Client: What is the target, and how does the starting antibody sit on it?

Target, a bacterial DUF2087 domain-containing protein: MSRDPIEGYFDREGRLMLWPSRKRGDLRQLVLKRLIARFEPEREYSEMEVNAILKAAHTFEDPALLRRELFDGGFLDRLPDGSRYRRIISEDDASPPA

Starting design: VH: EVQLQQSGAELVKPGASVKLSCKASGYTSTRYFMHWVKQRPGRGLEWIGRISPEYGNTKYNEKFKSKATLTVDKPSSTAYMQLSSLTSEDSAVYYCARDESGDNMSFSYWGQGTTLTVSS VL: QAVVTQESALTTSPGETVTLTCRSSTGDVTTGNYVNWVQEKPDHLFTGLIGGTSIRNPGVPARFSGSLIGNKAALTITGAQTEDEAIYFCALRNFAHHVFGGGTKLTVL

This is the structural model for those sequences.
Amino acid sequence: MSRDPIEGYFDREGRLMLWPSRKRGDLRQLVLKRLIARFEPEREYSEMEVNAILKAAHTFEDPALLRRELFDGGFLDRLPDGSRYRRIISEDDASPPA
Amino acid sequence: EVQLQQSGAELVKPGASVKLSCKASGYTSTRYFMHWVKQRPGRGLEWIGRISPEYGNTKYNEKFKSKATLTVDKPSSTAYMQLSSLTSEDSAVYYCARDESGDNMSFSYWGQGTTLTVSS
Amino acid sequence: QAVVTQESALTTSPGETVTLTCRSSTGDVTTGNYVNWVQEKPDHLFTGLIGGTSIRNPGVPARFSGSLIGNKAALTITGAQTEDEAIYFCALRNFAHHVFGGGTKLTVL
């Protein structure tokens, strides 16, 4: 039986209802991977645009928490003044020599 | 205090692969990046890539994207770099380096280096 | 790809102030580059000095300071000491990608 381990963290509209506990880094990773999918890989965002996307993606009125977690986890990067954000695509797939 | 212990020197043949390790100790958070850096005499330092031990996501220097594969074993606090299809150009000292977490990312802590010699 | 350029070598004397610079081929160095300064002493002993342009790492002596000067990053050693003889690398970040400079050999005589 295959189950989505983070299904219970999202409402029927796909919004995150609860940030997983600190001891569940495995679930936090899955949540962040789902959240970052709302960002286009080749687009730059202002902090307001990032917050708007995150606000639409969760129910507990804390886009700053999610933005910080995405940045600290390496899913987003930014200029120090927060003026431009960019999604960072993971390149952990091994490739044969080209 | 943070300490990075790297695996010992390697002598390998061209065409082979090698897996280098970097064991981290003396810290309380997995919310940092582990970087890998190549040093050849007269060539300075080259950044290879980085990995998040917490989440496993990676970013590579494009030059090394087909050469290096970064992984972590979170329970043992050990980061790995596999180098494939080795040539003499891969002979170098390889370092792992770790930041202090947060917005002020830096190469604060360095391992002692692993010397790789690729010899026919 | 960006080329990061540093002075090849500088000579100073104990007690003098010396400034090392770091420039990018692709434009001005800014705080967005999260500049890092790293010291290499003999036998491949690497120590991180400065991150985020100007933030000293723990245990780094106060004589080391980082800044932006014009279009370059700078590492200033105020009151150089003989143990500061080393190779100094800067690193520039651009959205998760890092490029090291060629390194400056500082001689303290």

Consultant: All structures and binding outcomes here come from computation, not experiment. Numbering is sequential along each chain, and residues without VH or VL belong to the target. VH CDR2 covers the target's Gln29 and Gly73 to Phe75 and reaches Glu91, while VL CDR1 and CDR3 lie along Asp77 to Pro80. This design is our first reference.

Client: How do you rate VH Tyr55Asp with VL Thr31Pro? The tyrosine rests against Arg28, Gln29, Leu32, Gly73 and Phe75; the threonine grazes Pro80.

Consultant: Very harmful to predicted binding. No reliable pose emerges. A small, charged aspartate probably cannot replace the ring, though the proline may contribute.

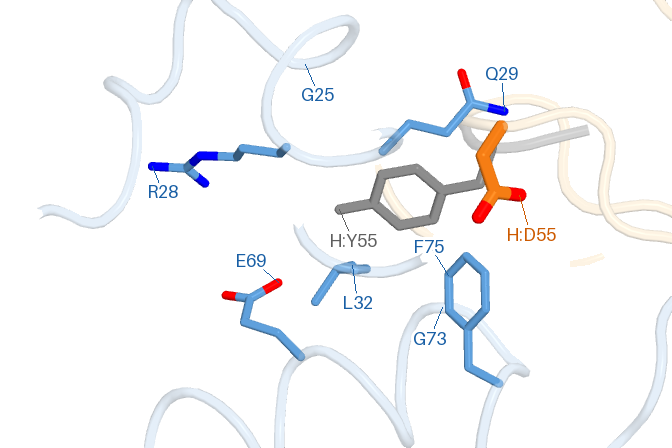
VH Tyr55Asp, overlaid on the earlier pose near Arg28, Gln29 and Leu32, with the old side chain gray, the new orange and target residues blue. Dashes in these pictures mark polar contacts in a single prediction; a bond that most other predictions lack is treated as absent in the text.

Client: What do VL Gly32Val and VL Phe95Trp do to affinity? The glycine skims Leu79 and Pro80; the phenylalanine lies against Asp77 to Leu79 and Arg86.

Consultant: They raise predicted affinity, making this the reference. Valine settles against Leu79 and Pro80, and tryptophan additionally reaches Glu44, Arg84 and Tyr85. Either could help by burying more surface.

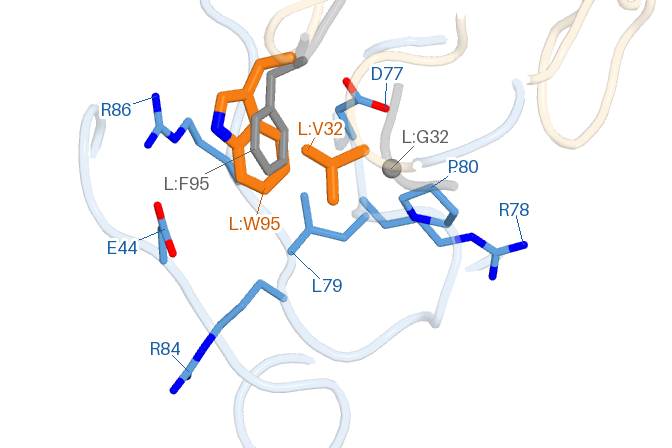
VL Phe95Trp and VL Gly32Val beside Leu79, Pro80, Arg84 and Arg86.

Client: How would binding shift with VL Tyr34Trp and VL Ala96Gly? The tyrosine hydrogen-bonds to the Arg78 backbone and touches Pro80; the alanine bonds to Asp77 and touches Ile88.

Consultant: It is predicted to stay level, so the reference stands. Both hydrogen bonds survive, and added packing on Arg78 and Leu79 may offset lost contacts with Ile88 and Glu44.

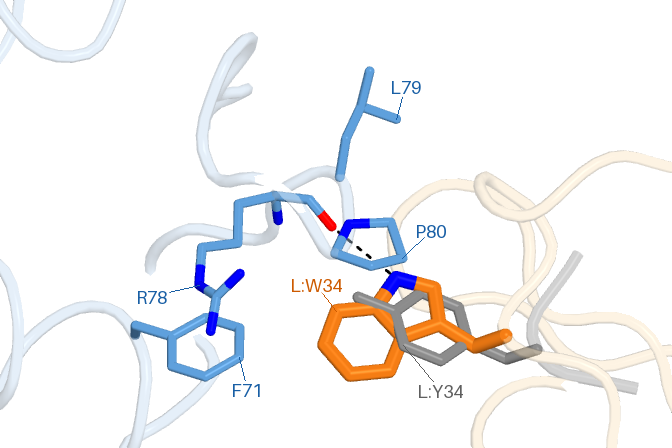
VL Tyr34Trp beside Arg78, Leu79 and Pro80.

Client: Could VH Phe33Tyr with VL Tyr34Phe boost binding? VH Phe33 covers Gly73 and Gly74, and VL Tyr34 bonds to Arg78.

Consultant: No, predicted binding falls sharply. VH Tyr33 bonds to the Gly74 backbone but leaves Gly73, while VL Phe34 lacks the hydroxyl that held Arg78. Either loss could matter.

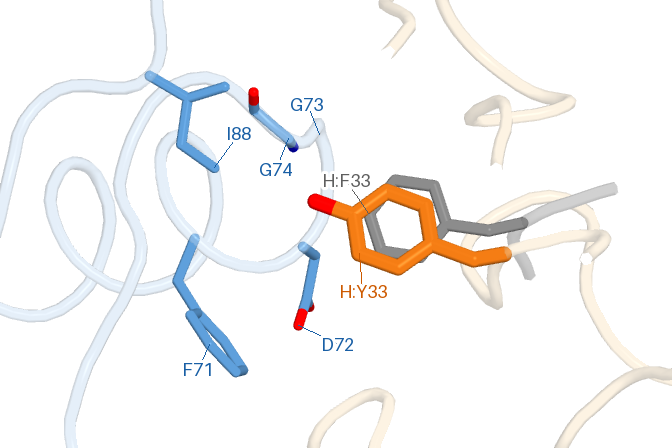
VH Phe33Tyr beside Gly73 and Gly74.

Client: Rate VH Ser52Gly with VH Gly56Leu. The serine touches Gly73; the glycine brushes Gln29.

Consultant: Very harmful, by prediction. The Gly73 contact goes, and leucine only grazes Gln29 and Asp92. Moving a flexible glycine may distort CDR2, but the contacts explain little.

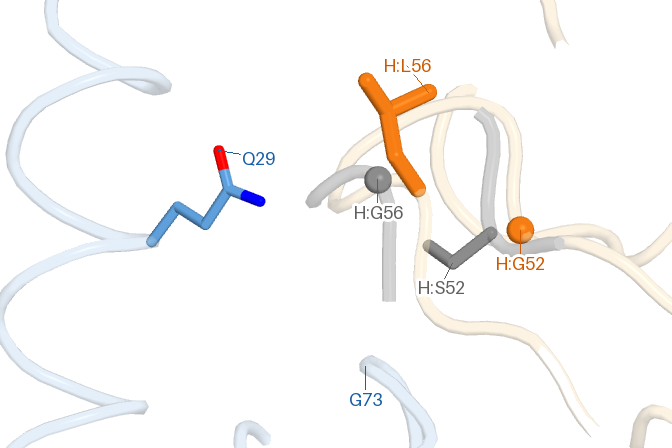
VH Gly56Leu and VH Ser52Gly near Gln29 and Gly73.

Client: What do VH Phe33Arg and VH Asp103Thr do to affinity? The ring covers the two target glycines; the aspartate now only skims Phe71 and Arg78.

Consultant: They greatly reduce predicted affinity. Arginine bonds to the Phe71 backbone but abandons the glycines, threonine makes no lasting contact, and CDR2 loses its bonds to Ser90. Glycines leave flat backbone exposed, which plausibly suits a ring better.

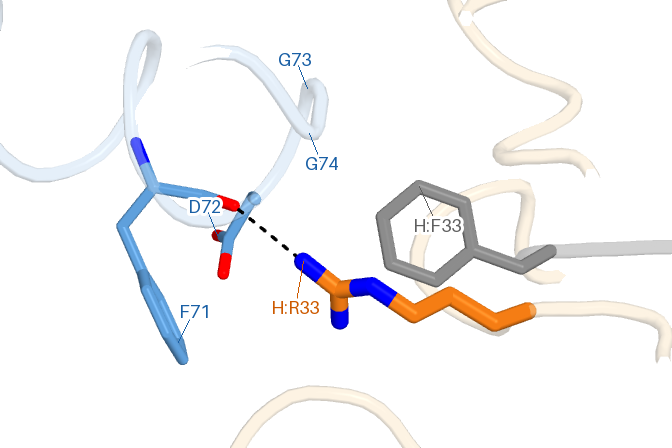
VH Phe33Arg near Phe71, Gly73 and Gly74.

Client: How would binding shift with VH Phe33His, at that same ring, and VL Val32Met, where valine meets Leu79 and Pro80?

Consultant: It is expected to weaken greatly. Methionine keeps those contacts and adds Asp81, while histidine trades the glycines for a bond to the Asp72 backbone. Every VH Phe33 replacement gives up glycine packing for a hydrogen bond, apparently a poor exchange, though none is tested alone.

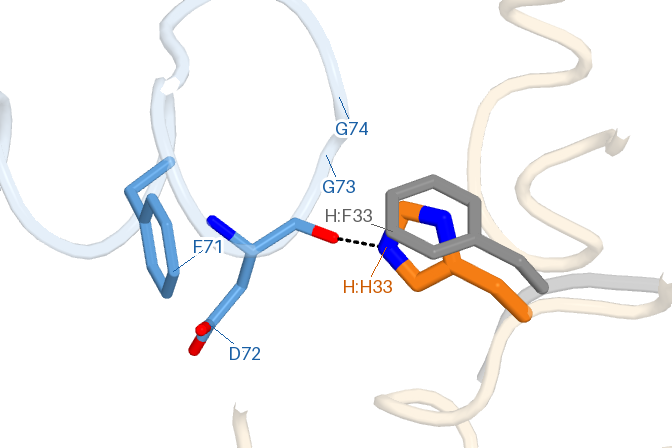
VH Phe33His near Asp72, Gly73 and Gly74.

Client: Could VH Asn57Tyr with VL Trp95Pro strengthen binding? The asparagine bonds to Gly74 and Ser90 and touches Phe75; the tryptophan spans Asp77 to Leu79 and Arg84 to Arg86.

Consultant: No, predicted binding is far weaker, without a dependable pose. Tyrosine may crowd a compact polar site, and proline cannot cover the tryptophan's surface.

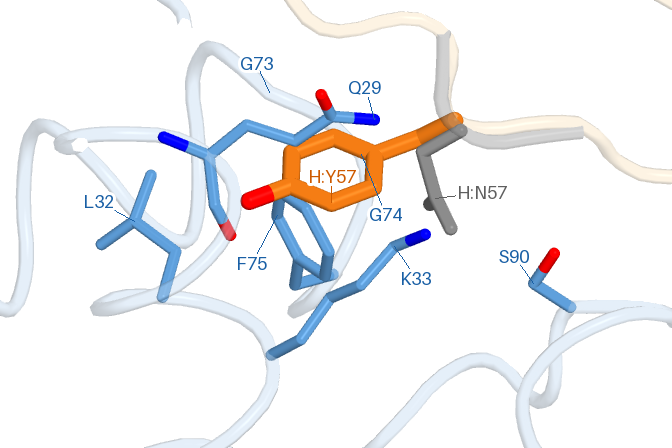
VH Asn57Tyr, overlaid on the earlier pose near Gly74, Phe75 and Ser90.

Client: How do you rate VL Val32Ser with VL Trp95Phe? Both existing residues lie against Leu79 and its neighbors.

Consultant: Strongly harmful to modelled binding. Serine only brushes Leu79 and Pro80, and phenylalanine retains just Asp77, Arg78 and Arg86. Reduced packing is the likely cause.

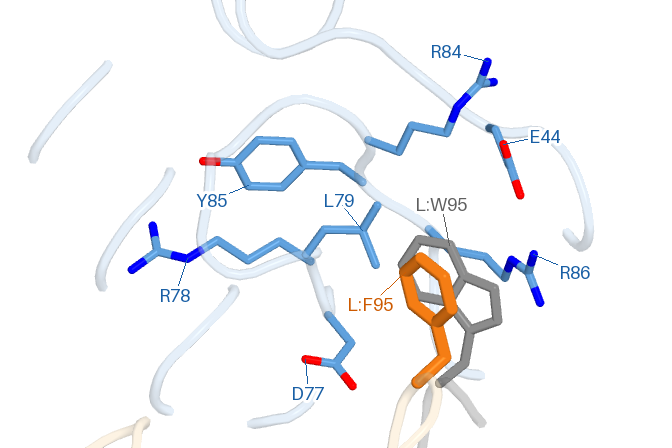
VL Trp95Phe beside Asp77 to Leu79 and Arg84 to Arg86.

Client: What do VH Tyr55Leu and VH Lys59Arg do to affinity? The tyrosine has its packing around Gln29 plus a hydrogen bond to Glu69; the lysine touches Ile88.

Consultant: They sharply reduce predicted affinity. Arginine keeps Ile88, but leucine loses Arg28, Leu32, Phe75 and Glu69. That suggests hydrophobicity alone cannot replace tyrosine's reach and hydroxyl.

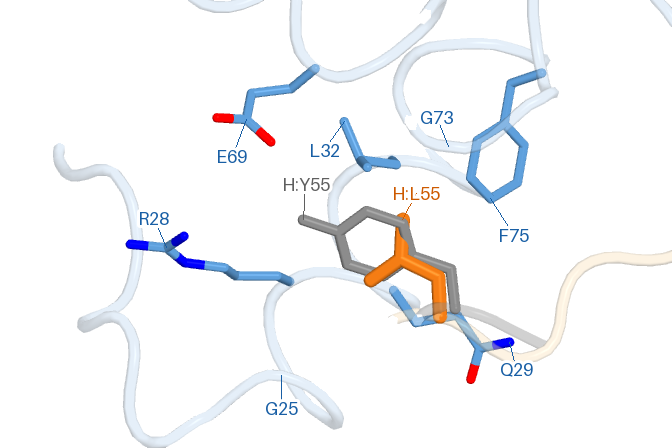
VH Tyr55Leu among Arg28, Gln29, Leu32, Glu69 and Phe75.

Client: How would binding shift with VH Gly56Asp and VL Tyr34Gly? The glycine grazes Gln29; the tyrosine holds Arg78 and Pro80.

Consultant: It is predicted to weaken. Aspartate finds no stable partner, and VL Gly34 loses the Arg78 bond and most Pro80 contact. A new bond from VL Thr31 to Asp81 apparently cannot compensate.

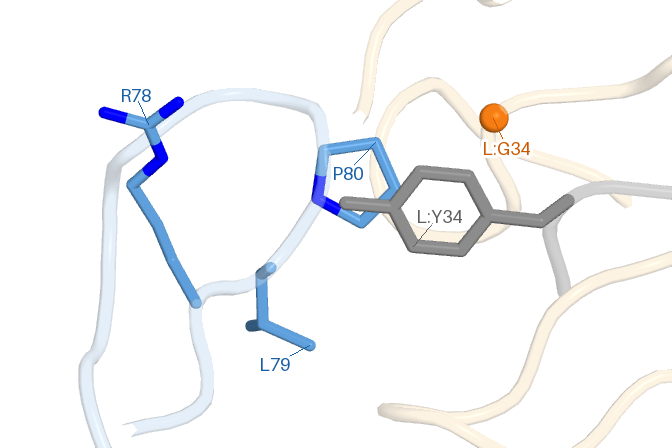
VL Tyr34Gly beside Arg78, Leu79 and Pro80.

Client: Could VL Val32Gly with VL Ala96Gly boost binding? The valine rests on Leu79 and Pro80; the alanine bonds to Asp77 and touches Ile88.

Consultant: Yes, predicted binding improves, and this becomes the reference. The Asp77 backbone bond stays while packing shrinks at both sites, so contacts do not explain the gain. Evidently valine is dispensable here, which points toward VL Trp95 in the earlier improvement.

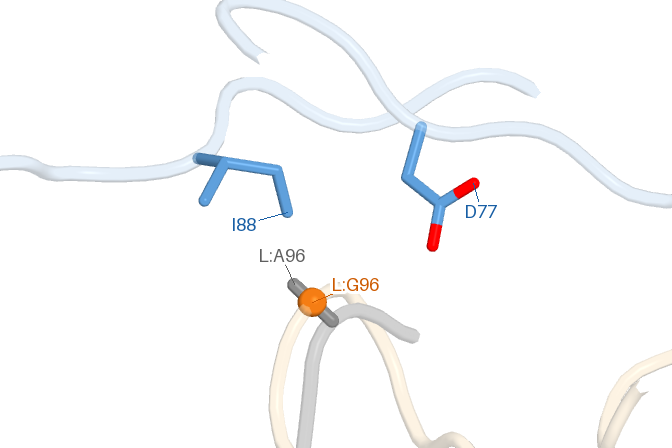
VL Ala96Gly near Asp77 and Ile88.

Client: Rate VH Ser52Asn with VH Ser101Pro. The first serine now just grazes Gly73; the second has no regular contact.

Consultant: Harmful, by prediction. Asparagine bonds to the Gly73 backbone and proline stays clear of the target. However, VH Arg31 loses its salt bridges to Glu69 and Asp72, and VH Tyr55 its Glu69 bond, which probably outweighs the addition.

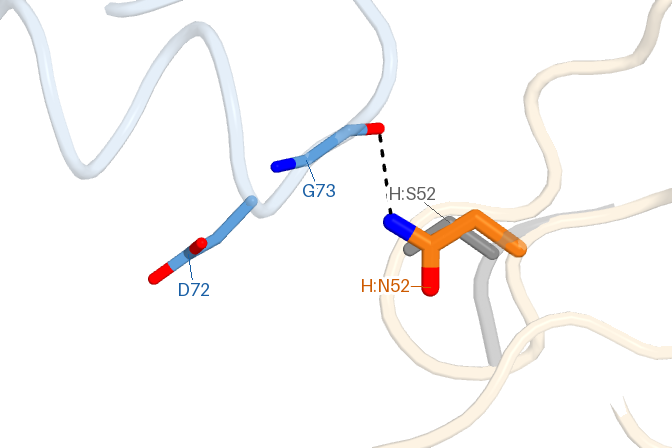
VH Ser52Asn near Asp72 and Gly73.

Client: What do VH Met105Arg and VL Ile55Asn do to affinity? Neither residue consistently touches the target.

Consultant: They leave predicted affinity about unchanged, presumably because both replacements also stay outside the interface. The reference stands.

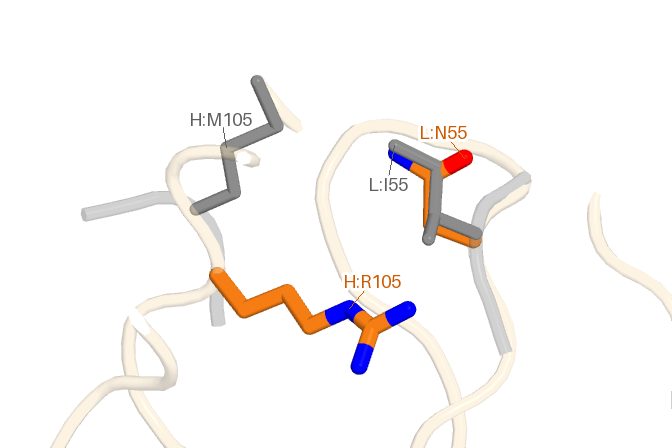
VH Met105Arg and VL Ile55Asn, with no target residue close enough to draw.

Client: How would binding shift with VH Gly102Pro and VL Arg93Asn? The glycine has no stable contact; the arginine forms a salt bridge with Asp77.

Consultant: It is expected to weaken. Proline skims Phe71 and Asp72, and asparagine only brushes Asp77. VH Arg50 takes over the salt bridge but releases the Gly74 backbone, possibly a net loss.

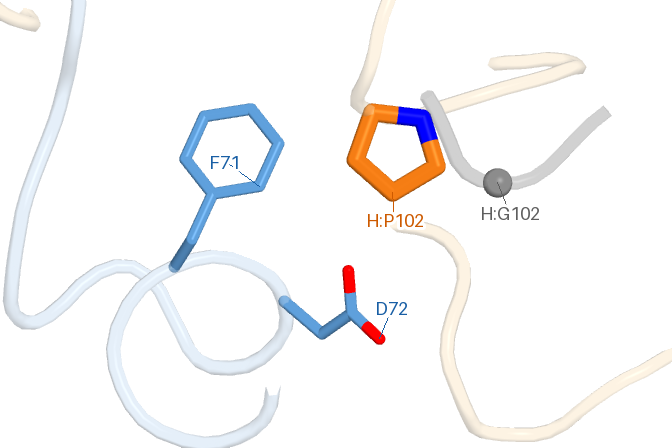
VH Gly102Pro near Phe71 and Asp72, with the old binder overlaid on the new pose.

Client: Could VH Glu54Gln with VL Tyr34Trp boost binding? The glutamate has no lasting partner; the tyrosine holds Arg78 and Pro80.

Consultant: No, predicted binding stays level, so neither is kept. Glutamine remains unengaged, while tryptophan preserves the backbone bond and adds packing on Phe71, Arg78 and Leu79. Either ring seems adequate.

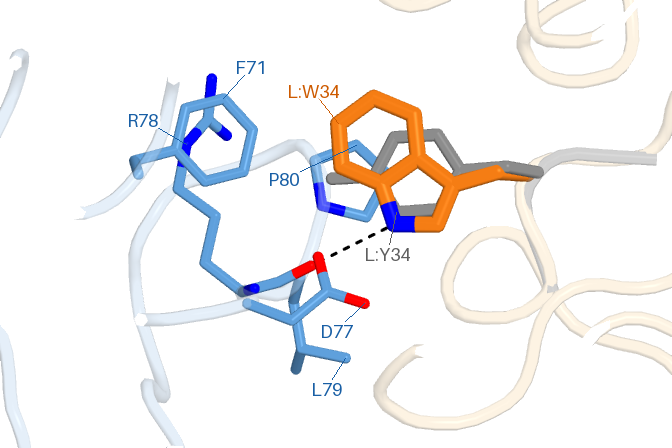
VL Tyr34Trp beside Phe71 and Arg78 to Pro80.

Client: How do you rate VH Gly102Arg with VH Asp103Trp? The glycine is unengaged; the aspartate now forms a salt bridge with Arg68.

Consultant: Neutral for predicted binding, and not carried forward. Arginine sits near the like-charged Arg68, and tryptophan finds no steady hold. The salt bridge therefore seems dispensable.

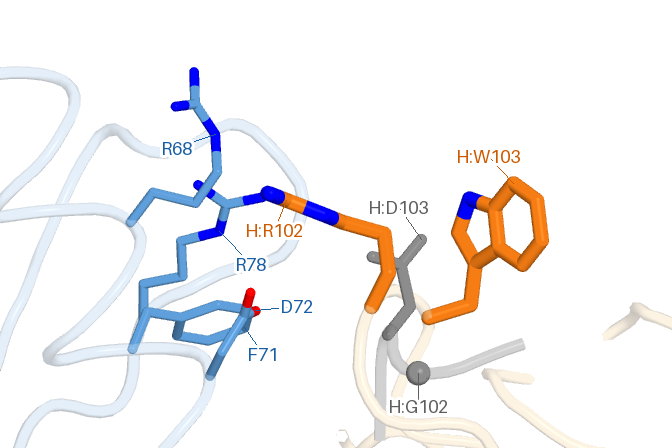
VH Asp103Trp and VH Gly102Arg near Arg68, Phe71 and Arg78.

Client: What do VH Arg50Thr and VL Tyr34Arg do to affinity? The arginine bonds to the Gly74 backbone; the tyrosine holds Arg78 and Pro80.

Consultant: They reduce predicted affinity. Threonine loses Gly74. VL Arg34 keeps the tyrosine's contacts and pairs with Asp77, but brings its positive charge near Arg78. The lost bond or the repulsion could be responsible.

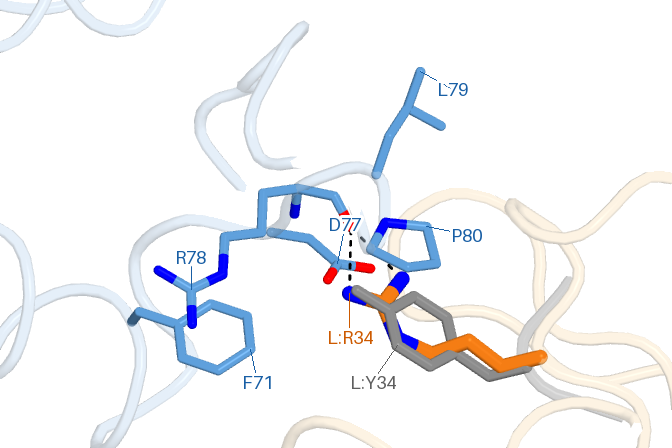
VL Tyr34Arg near Asp77, Arg78 and Pro80.

Client: Which design comes out best?

Consultant: The one carrying VL Phe95Trp and VL Ala96Gly, with VL Gly32 restored. It is predicted to bind far better than the start, with a confidently modelled interface.

Final design: VH: EVQLQQSGAELVKPGASVKLSCKASGYTSTRYFMHWVKQRPGRGLEWIGRISPEYGNTKYNEKFKSKATLTVDKPSSTAYMQLSSLTSEDSAVYYCARDESGDNMSFSYWGQGTTLTVSS VL: QAVVTQESALTTSPGETVTLTCRSSTGDVTTGNYVNWVQEKPDHLFTGLIGGTSIRNPGVPARFSGSLIGNKAALTITGAQTEDEAIYFCALRNWGHHVFGGGTKLTVL

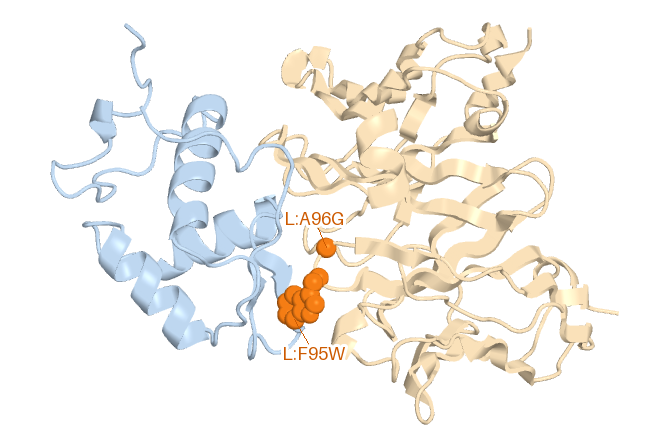
The final complex, with the target pale blue, the binder pale orange and side chains that differ from the start as orange spheres.

Client: What does this target want from a binder?

Consultant: The predictions favor well-placed aromatics: tryptophan at VL 95 across Asp77 to Leu79 and Arg84 to Arg86, phenylalanine at VH 33 over Gly73 and Gly74, and tyrosine at VH 55 against Arg28, Gln29 and Leu32. VL 34 suits tyrosine or tryptophan, which both pack and bond to the Arg78 backbone.

Around these, they favor glycines at VL 32 and VL 96, backbone hydrogen bonds from VH Arg50 and VH Asn57 to Gly74, and salt bridges from VH Arg31 to Glu69 and Asp72 and from VL Arg93 to Asp77. The positions tried in VH CDR3 appear to carry less.

They argue against shrinking those aromatics, making VH 33 polar, or adding bulk at VH 52, 56 and 57. Because mutations come in pairs, each single-position preference remains an inference.